The starting design is an antibody Fv set against a largely helical site on a DUF309 domain-containing protein from Megalodesulfovibrio gigas. Nothing here was measured: every structure and outcome is a computational prediction.

Target: MLLQAVAAFNARAYWDCHYLLEPLWLADRNPTRDFFKGLIQVAGGLYHVDRNNRAGAVSLLHKGPAYLRPFAPQCQGLDVAACRIQAAAVLEFVQAVPPALPLPALPDTLRPRL

Starting design: VH: EVQLVESGGGLIQPGGSLRLSCVVSGFTLRNYIMSWIRQAPGKGLEWVSVIYTLGYTYYADSVKGRFTISRDSSQNTLYLQMNSLRAEDTAVYYCARYSSSDFAWGQGTLVTVSS VL: DIQMTQSPSPLSASVGDRVTITCQASQDVDGFLNWYQQKPGKAPKLLIHDTNQLQAGVPSRFSGSGSGTDFTFTISSLQPEDIATYYCQQSFTARATFGGGTKVEIK

Here is the predicted structure of the unmutated complex.
Amino acid sequence: MLLQAVAAFNARAYWDCHYLLEPLWLADRNPTRDFFKGLIQVAGGLYHVDRNNRAGAVSLLHKGPAYLRPFAPQCQGLDVAACRIQAAAVLEFVQAVPPALPLPALPDTLRPRL
Amino acid sequence: EVQLVESGGGLIQPGGSLRLSCVVSGFTLRNYIMSWIRQAPGKGLEWVSVIYTLGYTYYADSVKGRFTISRDSSQNTLYLQMNSLRAEDTAVYYCARYSSSDFAWGQGTLVTVSS
Amino acid sequence: DIQMTQSPSPLSASVGDRVTITCQASQDVDGFLNWYQQKPGKAPKLLIHDTNQLQAGVPSRFSGSGSGTDFTFTISSLQPEDIATYYCQQSFTARATFGGGTKVEIK
């Protein structure tokens, strides 16, 4: 389940990544519940970037890394520290675009990988 | 063009069984989260069951243990097997496909559970 | 499951009135909140997805807002063709649960 979600994320299938992570998030009753929530929100934020939803992108790219913070540097085989840094870079990119303009395509060099 | 067509509804006695079918076209069934939603006459919409792309299934408490969602990707068909039917299961049953920014619906098939 | 509480139910209003329907989720749905219109004998029609995004062809008198657990659907000036039952739905989870519905009627 987590590996398929990672594959979807790395394939830029962020909507699919969200729903692949959902069963893990809903089933977890431990603090690691927030690890899955953070991943869902990073994916959701990138989804909103690609759909020109600036407000959704800013919100989730802010919240997601915050949920991931306790799980840095690594959790369940994933480089959480890198994920947080990459998400912050995307947030900076989005915030640098004047609000009146549509979001340009996210450069490939900014695309996070898990 | 995305299309979902439900069938298999009808009149059945309490305790009976019925299988609903939803034939889809315009997309690959296995790549989407699929759901059954029902509406009793004069009542609201009730989520019944979901099948995730990886085949995990979940059910509303009211049908758990009696209904089974399944799919046959070779026939592009979603199924709902309904066993131990009760009067309160009387409803129009819709199949639905989740996609980004959309929730596509069929036209529904009526199931009536009555003596 | 995420429970959705919708109010009012039912609602009576006059043509031209501003109509407001509210929906409360039992937990944060990260803006994945949809609004449907259903006319008798028809399947539900999606009007608004993701809180405030109007579907193509939906008149601009329809709008949505909200965040967290609290969401609002508004018809700025009720028209006779808007007589229908309206439902909210969370889609944050694939167990996409619905509010109880609001039947909008003309006085």

Numbering runs sequentially along each chain. Binder residues are marked VH or VL, and unmarked residues are the target's. The VH loops lie against Trp15, Tyr19, Leu20, Glu22 and Pro23. The third VL loop makes backbone hydrogen bonds to His18, Tyr19 and Glu22, while the first reaches Gln41 and Leu60. Each trial applies swaps to the parent, the best design so far.

## Trial 1: VH 33 and 52, VL 92

The swaps are VH Ile33 to Val, VH Tyr52 to Arg and VL Phe92 to Glu. The isoleucine rests on Tyr19, the tyrosine on Glu22 and Pro23, and the phenylalanine on His18 and Trp25. This variant is dropped, with far worse predicted binding. It has no reliable placement, but trading two packed rings for charges plausibly costs nonpolar contact.

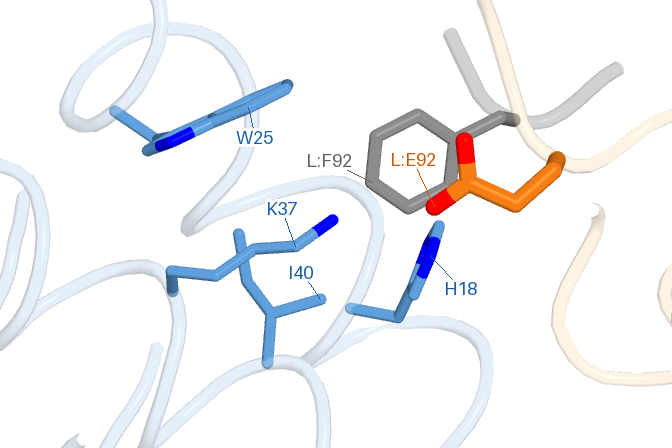
VL Phe92 to Glu near His18 and Trp25, with the old side chain gray, the new one orange and target residues blue. Only one of the repeated predictions is pictured each time, with dashes for its possible hydrogen bonds; some don't hold up in repeat predictions, and the text doesn't count them.

## Trial 2: VH 54, VL 92 and 94

VH Leu54 to Thr joins VL Phe92 to Ile and VL Ala94 to Tyr. The leucine touches Gln4 and Leu20, the phenylalanine His18 and Trp25, and the alanine Tyr19 and Glu22. Compared with the parent, these swaps produce much looser predicted binding. The pose is uncertain; lost packing or crowding by the tyrosine could be responsible.

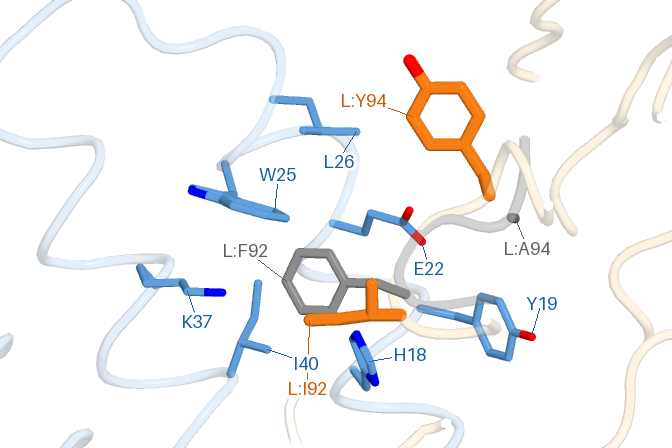
VL Phe92 to Ile and VL Ala94 to Tyr near His18, Tyr19, Glu22 and Trp25.

## Trial 3: VH 52 and 53, VL 32

VH Tyr52 to Phe alters a hydrogen-bond partner of Glu22, VH Thr53 to Glu a residue grazing Leu20, and VL Phe32 to His a ring against His18. The change sharply decreases predicted affinity. No dependable pose emerges, though the missing hydroxyl and an acid near Asp16 are both suspects.

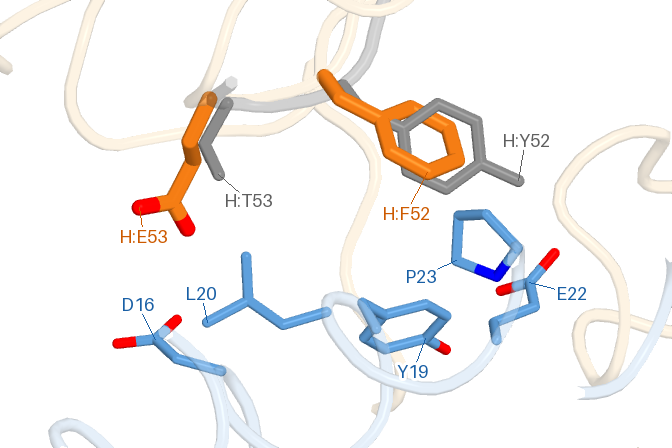
VH Tyr52 to Phe and VH Thr53 to Glu, overlaid on the parent's pose, near Asp16, Leu20 and Glu22.

## Trial 4: VL 30 and 32

The swaps are VL Asp30 to Tyr and VL Phe32 to Thr. The aspartate hydrogen-bonds to Gln41 and touches Leu60, and the phenylalanine meets His18. The pair greatly weakens the modelled interaction, leaving the placement unclear. Perhaps the loop needs its acid near Lys37, its ring on His18, or both.

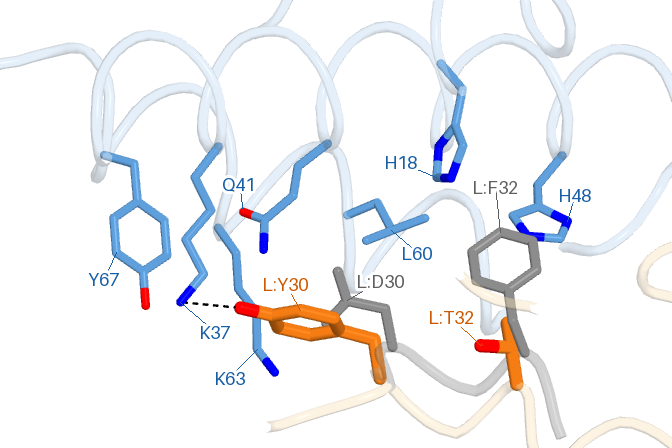
VL Asp30 to Tyr and VL Phe32 to Thr near His18, Lys37, Gln41 and Leu60.

## Trial 5: VH 58 and 100

VH Tyr58 to Phe comes with VH Ser100 to Asn. The tyrosine brushes Pro23, while the serine sits on Trp15 with a backbone hydrogen bond to Arg51. Predicted engagement with the target fades steeply. With no trustworthy pose, one can only guess that asparagine is too large beside Trp15.

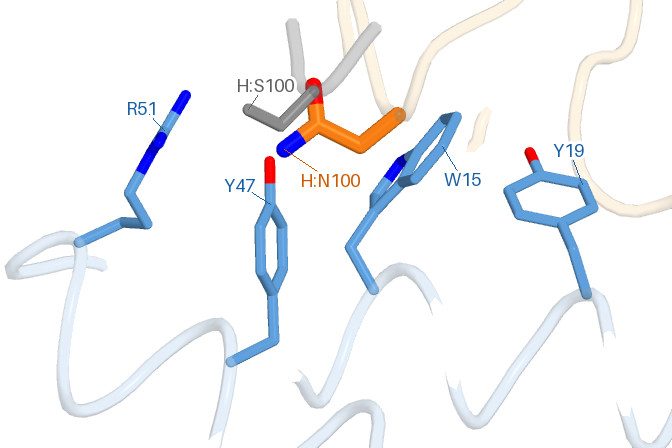
VH Ser100 to Asn, overlaid on the parent's pose, near Trp15, Tyr47 and Arg51.

## Trial 6: VH 99 and 100

VH Ser99 to Arg and VH Ser100 to Ile change neighbours that meet Trp15, the first only faintly. The computed bond with the target is far weaker than the parent's. The pose is again unresolved, and added bulk by Trp15 is a possible cause.

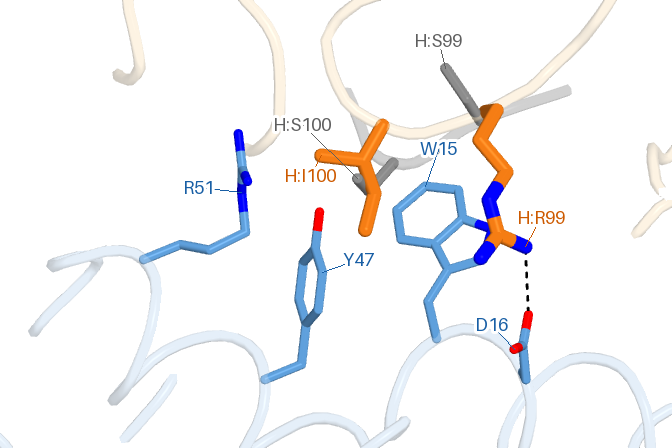
VH Ser99 to Arg and VH Ser100 to Ile near Trp15, Asp16, Tyr47 and Arg51.

## Trial 7: VH 101, VL 93

The swaps are VH Ser101 to Arg and VL Thr93 to Leu. The serine skims Arg51 and the threonine leans on Glu22. This variant is a keeper: it is predicted to bind better and becomes the parent. The leucine stays against Glu22, and VL Gln53 gains contact with Arg51. The new arginine lies near Arg51 too, normally an unfavorable pairing, so the contacts leave the gain partly unexplained.

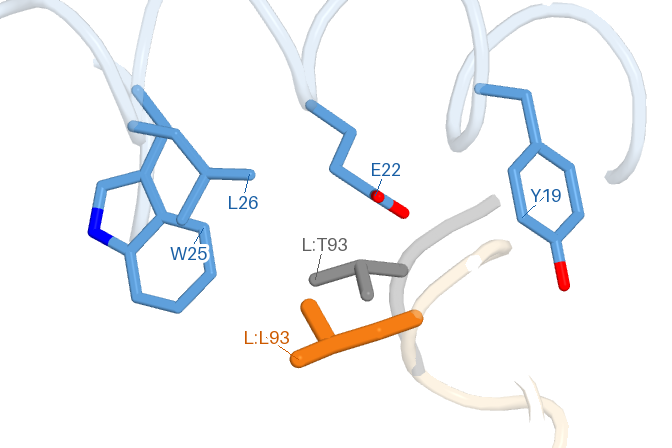
VL Thr93 to Leu near Tyr19, Glu22, Trp25 and Leu26.

## Trial 8: VH 53 and 98, VL 30

VH Thr53 to Lys and VH Tyr98 to Ile replace residues with no lasting contact in this parent. VL Asp30 to Glu lengthens one touching His48 and Leu60. Together they produce roughly equivalent predicted binding, so the parent stays. The lysine forms a salt bridge with Asp16, the isoleucine meets Trp15, and the glutamate reaches Lys37 and Gln41. Attractive contacts alone do not guarantee a gain.

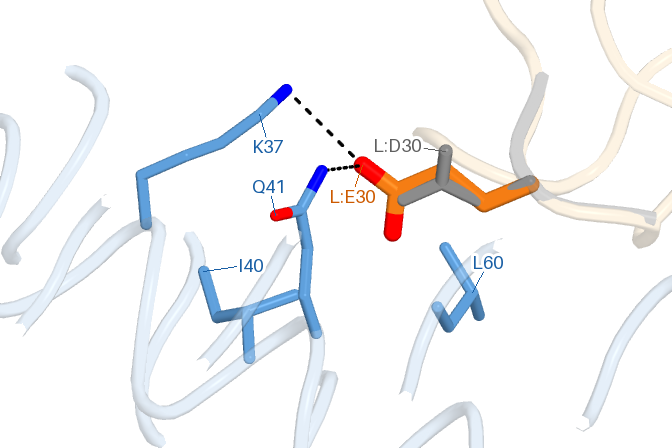
VL Asp30 to Glu near Lys37, Ile40, Gln41 and Leu60.

## Trial 9: VH 54, VL 94

The swaps are VH Leu54 to Lys and VL Ala94 to Val. The leucine rests on Leu20; the alanine rests on Tyr19 and bonds to Glu22 through its backbone. The change strongly decreases predicted affinity. The lysine only grazes Gln4, the valine loses Tyr19, and the hydrogen bond from VL Ser91 to Tyr19 disappears. As in trial 2, lost hydrophobic contact or a crowded loop may be to blame.

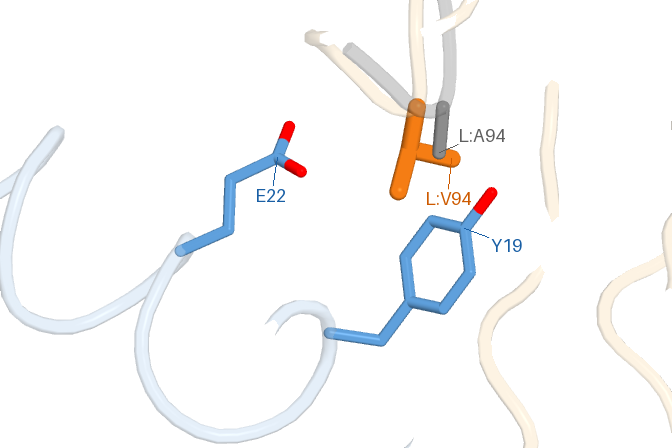
VL Ala94 to Val near Tyr19 and Glu22.

## Trial 10: VH 53 and 98, VL 53

VH Thr53 to Lys and VH Tyr98 to Ile return, now with VL Gln53 to Asn. Only the glutamine has steady contacts, hydrogen-bonding to the backbone of Arg51 and Asn52. The set strengthens the modelled interaction and is carried forward. The lysine pairs with Asp16 and the isoleucine meets Trp15, while the asparagine stays on Arg51 without those hydrogen bonds. The VH contacts may help, but they gave no net gain in trial 8, so credit stays with the combination.

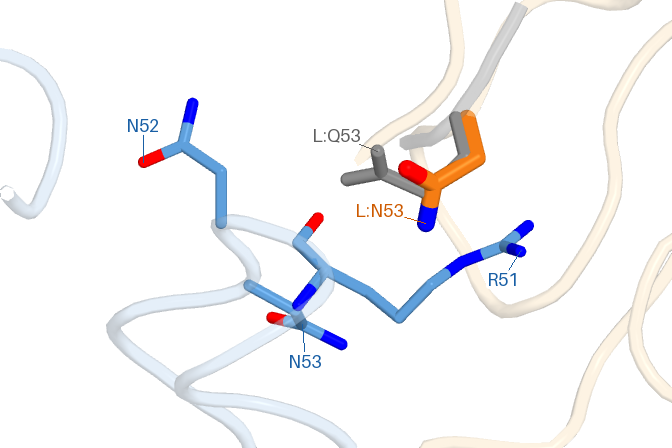
VL Gln53 to Asn near the target's Arg51, Asn52 and Asn53.

## Trial 11: VH 103, VL 30

VH Phe103 to Ser accompanies VL Asp30 to Glu. The phenylalanine has no regular target contact, and the aspartate touches His48 and Leu60. Predicted engagement intensifies, and both swaps are kept. The glutamate retains those contacts, adding a salt bridge to Lys37 and a hydrogen bond to Gln41. Its reach plausibly helps, but trial 8 included it without benefit, and the serine, though still out of contact, could act indirectly.

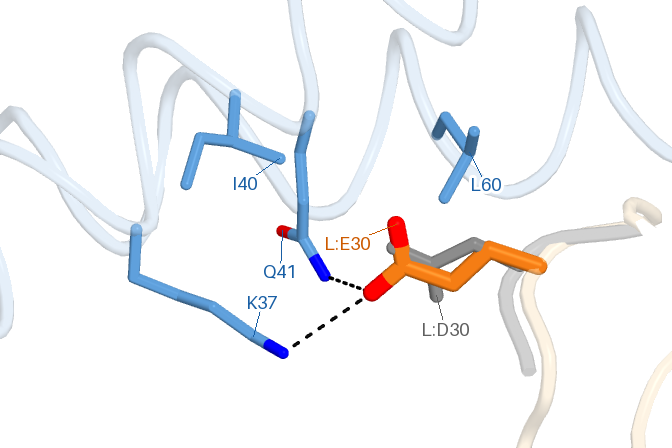
VL Asp30 to Glu near Lys37, Ile40, Gln41 and Leu60.

## Trial 12: VH 99, VL 32

The swaps are VH Ser99 to Arg and VL Phe32 to Tyr. The serine brushes Trp15, and the phenylalanine lies against His18 and Tyr47. The computed bond is about as strong as in the parent, which remains in place. Both new residues pack against Trp15. The arginine also pairs with Asp16 while VH Lys53 loses that salt bridge, suggesting that one partner simply replaces another.

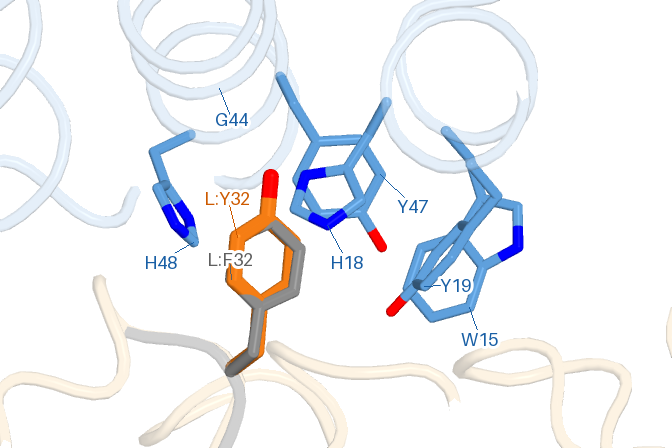
VL Phe32 to Tyr near Trp15, His18 and Tyr47.

## Trial 13: VH 33 and 56

VH Ile33 to Phe changes a residue on Trp15 and Tyr19, and VH Tyr56 to Ile one on Met1 and Pro23. This variant is a keeper, with better predicted binding, and becomes the parent. Both residues retain their partners, so closer fit is a plausible reason, perhaps from a ring among the target's rings. Neither swap is tested alone.

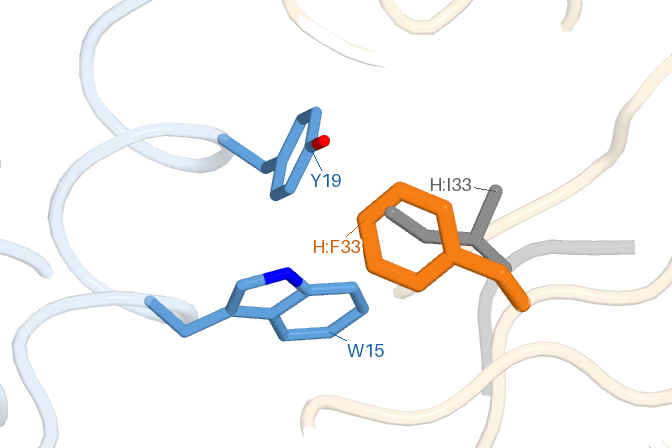
VH Ile33 to Phe near Trp15 and Tyr19.

## Trial 14: VL 50 and 93

The swaps are VL Asp50 to Phe and VL Leu93 to Tyr. The aspartate hydrogen-bonds to Tyr47; the leucine lightly touches Tyr19, Glu22 and Trp25. They produce much looser predicted binding than the parent. The phenylalanine meets Tyr47 and His48 and the tyrosine meets Trp25, but the hydrogen bond is gone and VL Phe32 leaves His18. The added packing apparently cannot compensate.

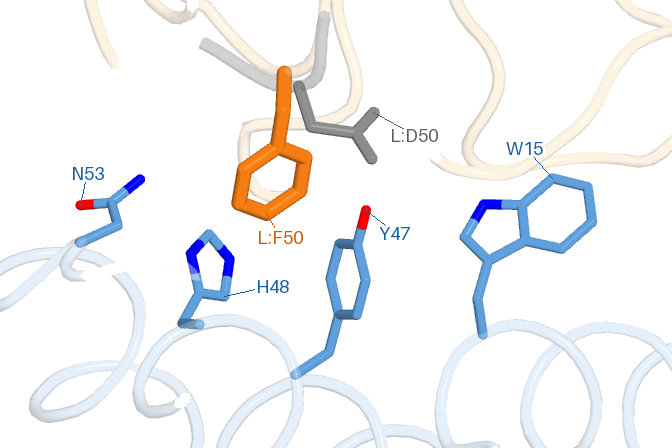
VL Asp50 to Phe near Trp15, Tyr47 and His48.

## Trial 15: VL 31 and 91

VL Gly31 to Gln comes with VL Ser91 to Trp. The glycine skims His48 and Asn53, and the serine's backbone bonds to Tyr19. The change decreases predicted affinity. The glutamine hydrogen-bonds to Asn53 and the tryptophan reaches Trp15 and Tyr47, yet VL Asn52 and VL Asn53 lose their hold on the target's Asn52 and Arg51. The extra bulk may displace that loop.

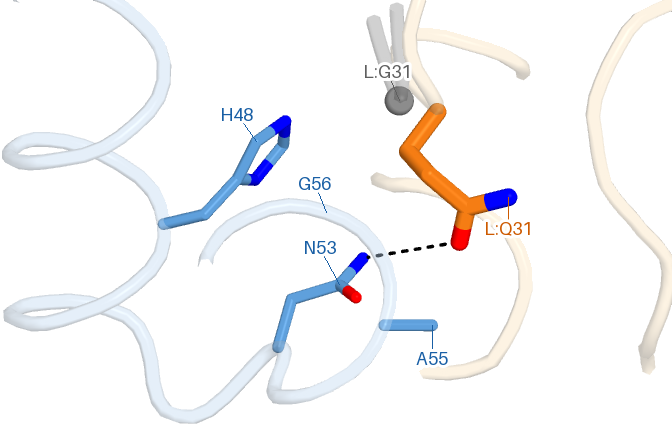
VL Gly31 to Gln near the target's His48, Asn53, Ala55 and Gly56.

## Trial 16: VH 58 and 100

The swaps are VH Tyr58 to His and VH Ser100 to Gly. The tyrosine grazes Glu22, Pro23 and Leu26; the serine sits on Trp15 with a backbone bond to Tyr47. The pair greatly weakens the modelled interaction. The histidine loses contact, the glycine scarcely meets either ring, and VH Ile98 leaves Trp15. Since larger replacements also appeared in losing variants, serine may be the size that fits, though it is never swapped alone.

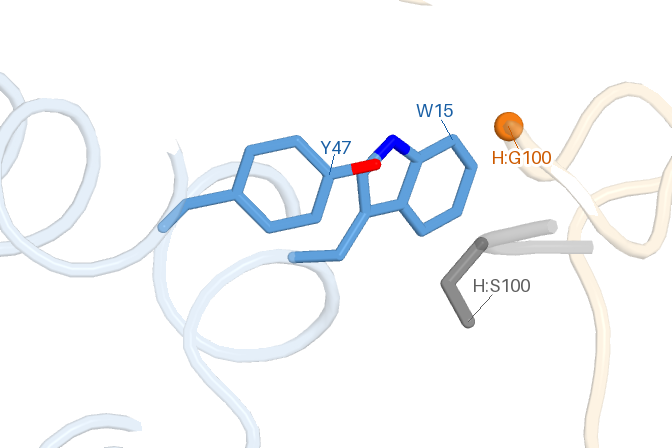
VH Ser100 to Gly near Trp15 and Tyr47.

## What this target wants

The best design comes from trial 13 and is predicted to bind far better than the start. It carries VH Phe33, Lys53, Ile56, Ile98, Arg101 and Ser103, with VL Glu30, Asn53 and Leu93.

Final design: VH: EVQLVESGGGLIQPGGSLRLSCVVSGFTLRNYFMSWIRQAPGKGLEWVSVIYKLGITYYADSVKGRFTISRDSSQNTLYLQMNSLRAEDTAVYYCARISSRDSAWGQGTLVTVSS VL: DIQMTQSPSPLSASVGDRVTITCQASQDVEGFLNWYQQKPGKAPKLLIHDTNNLQAGVPSRFSGSGSGTDFTFTISSLQPEDIATYYCQQSFLARATFGGGTKVEIK

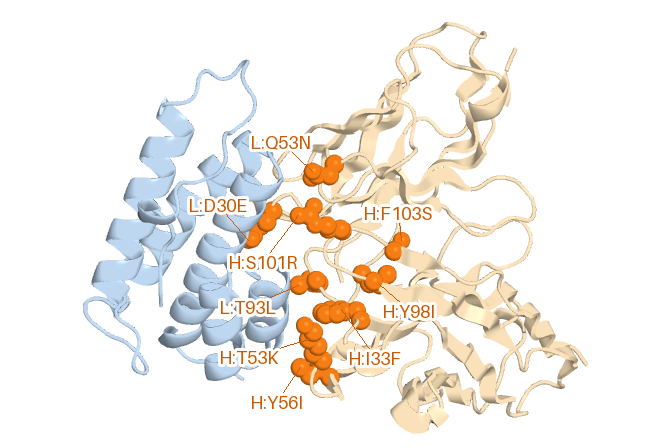
The whole final complex, with the target pale blue, the binder pale orange and side chains that differ from the start as orange spheres.

The predictions favor rings against the target's aromatic centre: VH Phe33 on Trp15 and Tyr19, VH Tyr52 on Tyr19, VL Phe32 on His18 and Tyr47, and VL Phe92 on His18 and Trp25. Aliphatic side chains fill in, with VH Ile98 on Trp15 and VH Leu54 and Ile56 by Met1.

Around that centre they favor matched polar partners: a base at VH 53 for Asp16, a long acid at VL 30 for Lys37 and Gln41, and VL Asp50 for Tyr47. Small residues suit VH 100, VL 91 and VL 94, whose backbones bond to Tyr47, Tyr19 and Glu22.

They disfavor enlarging those small residues, trimming VH Ser100 to glycine, removing the central rings, or making VH 54 polar. Because every swap was made alongside others, these preferences are inferences from combinations.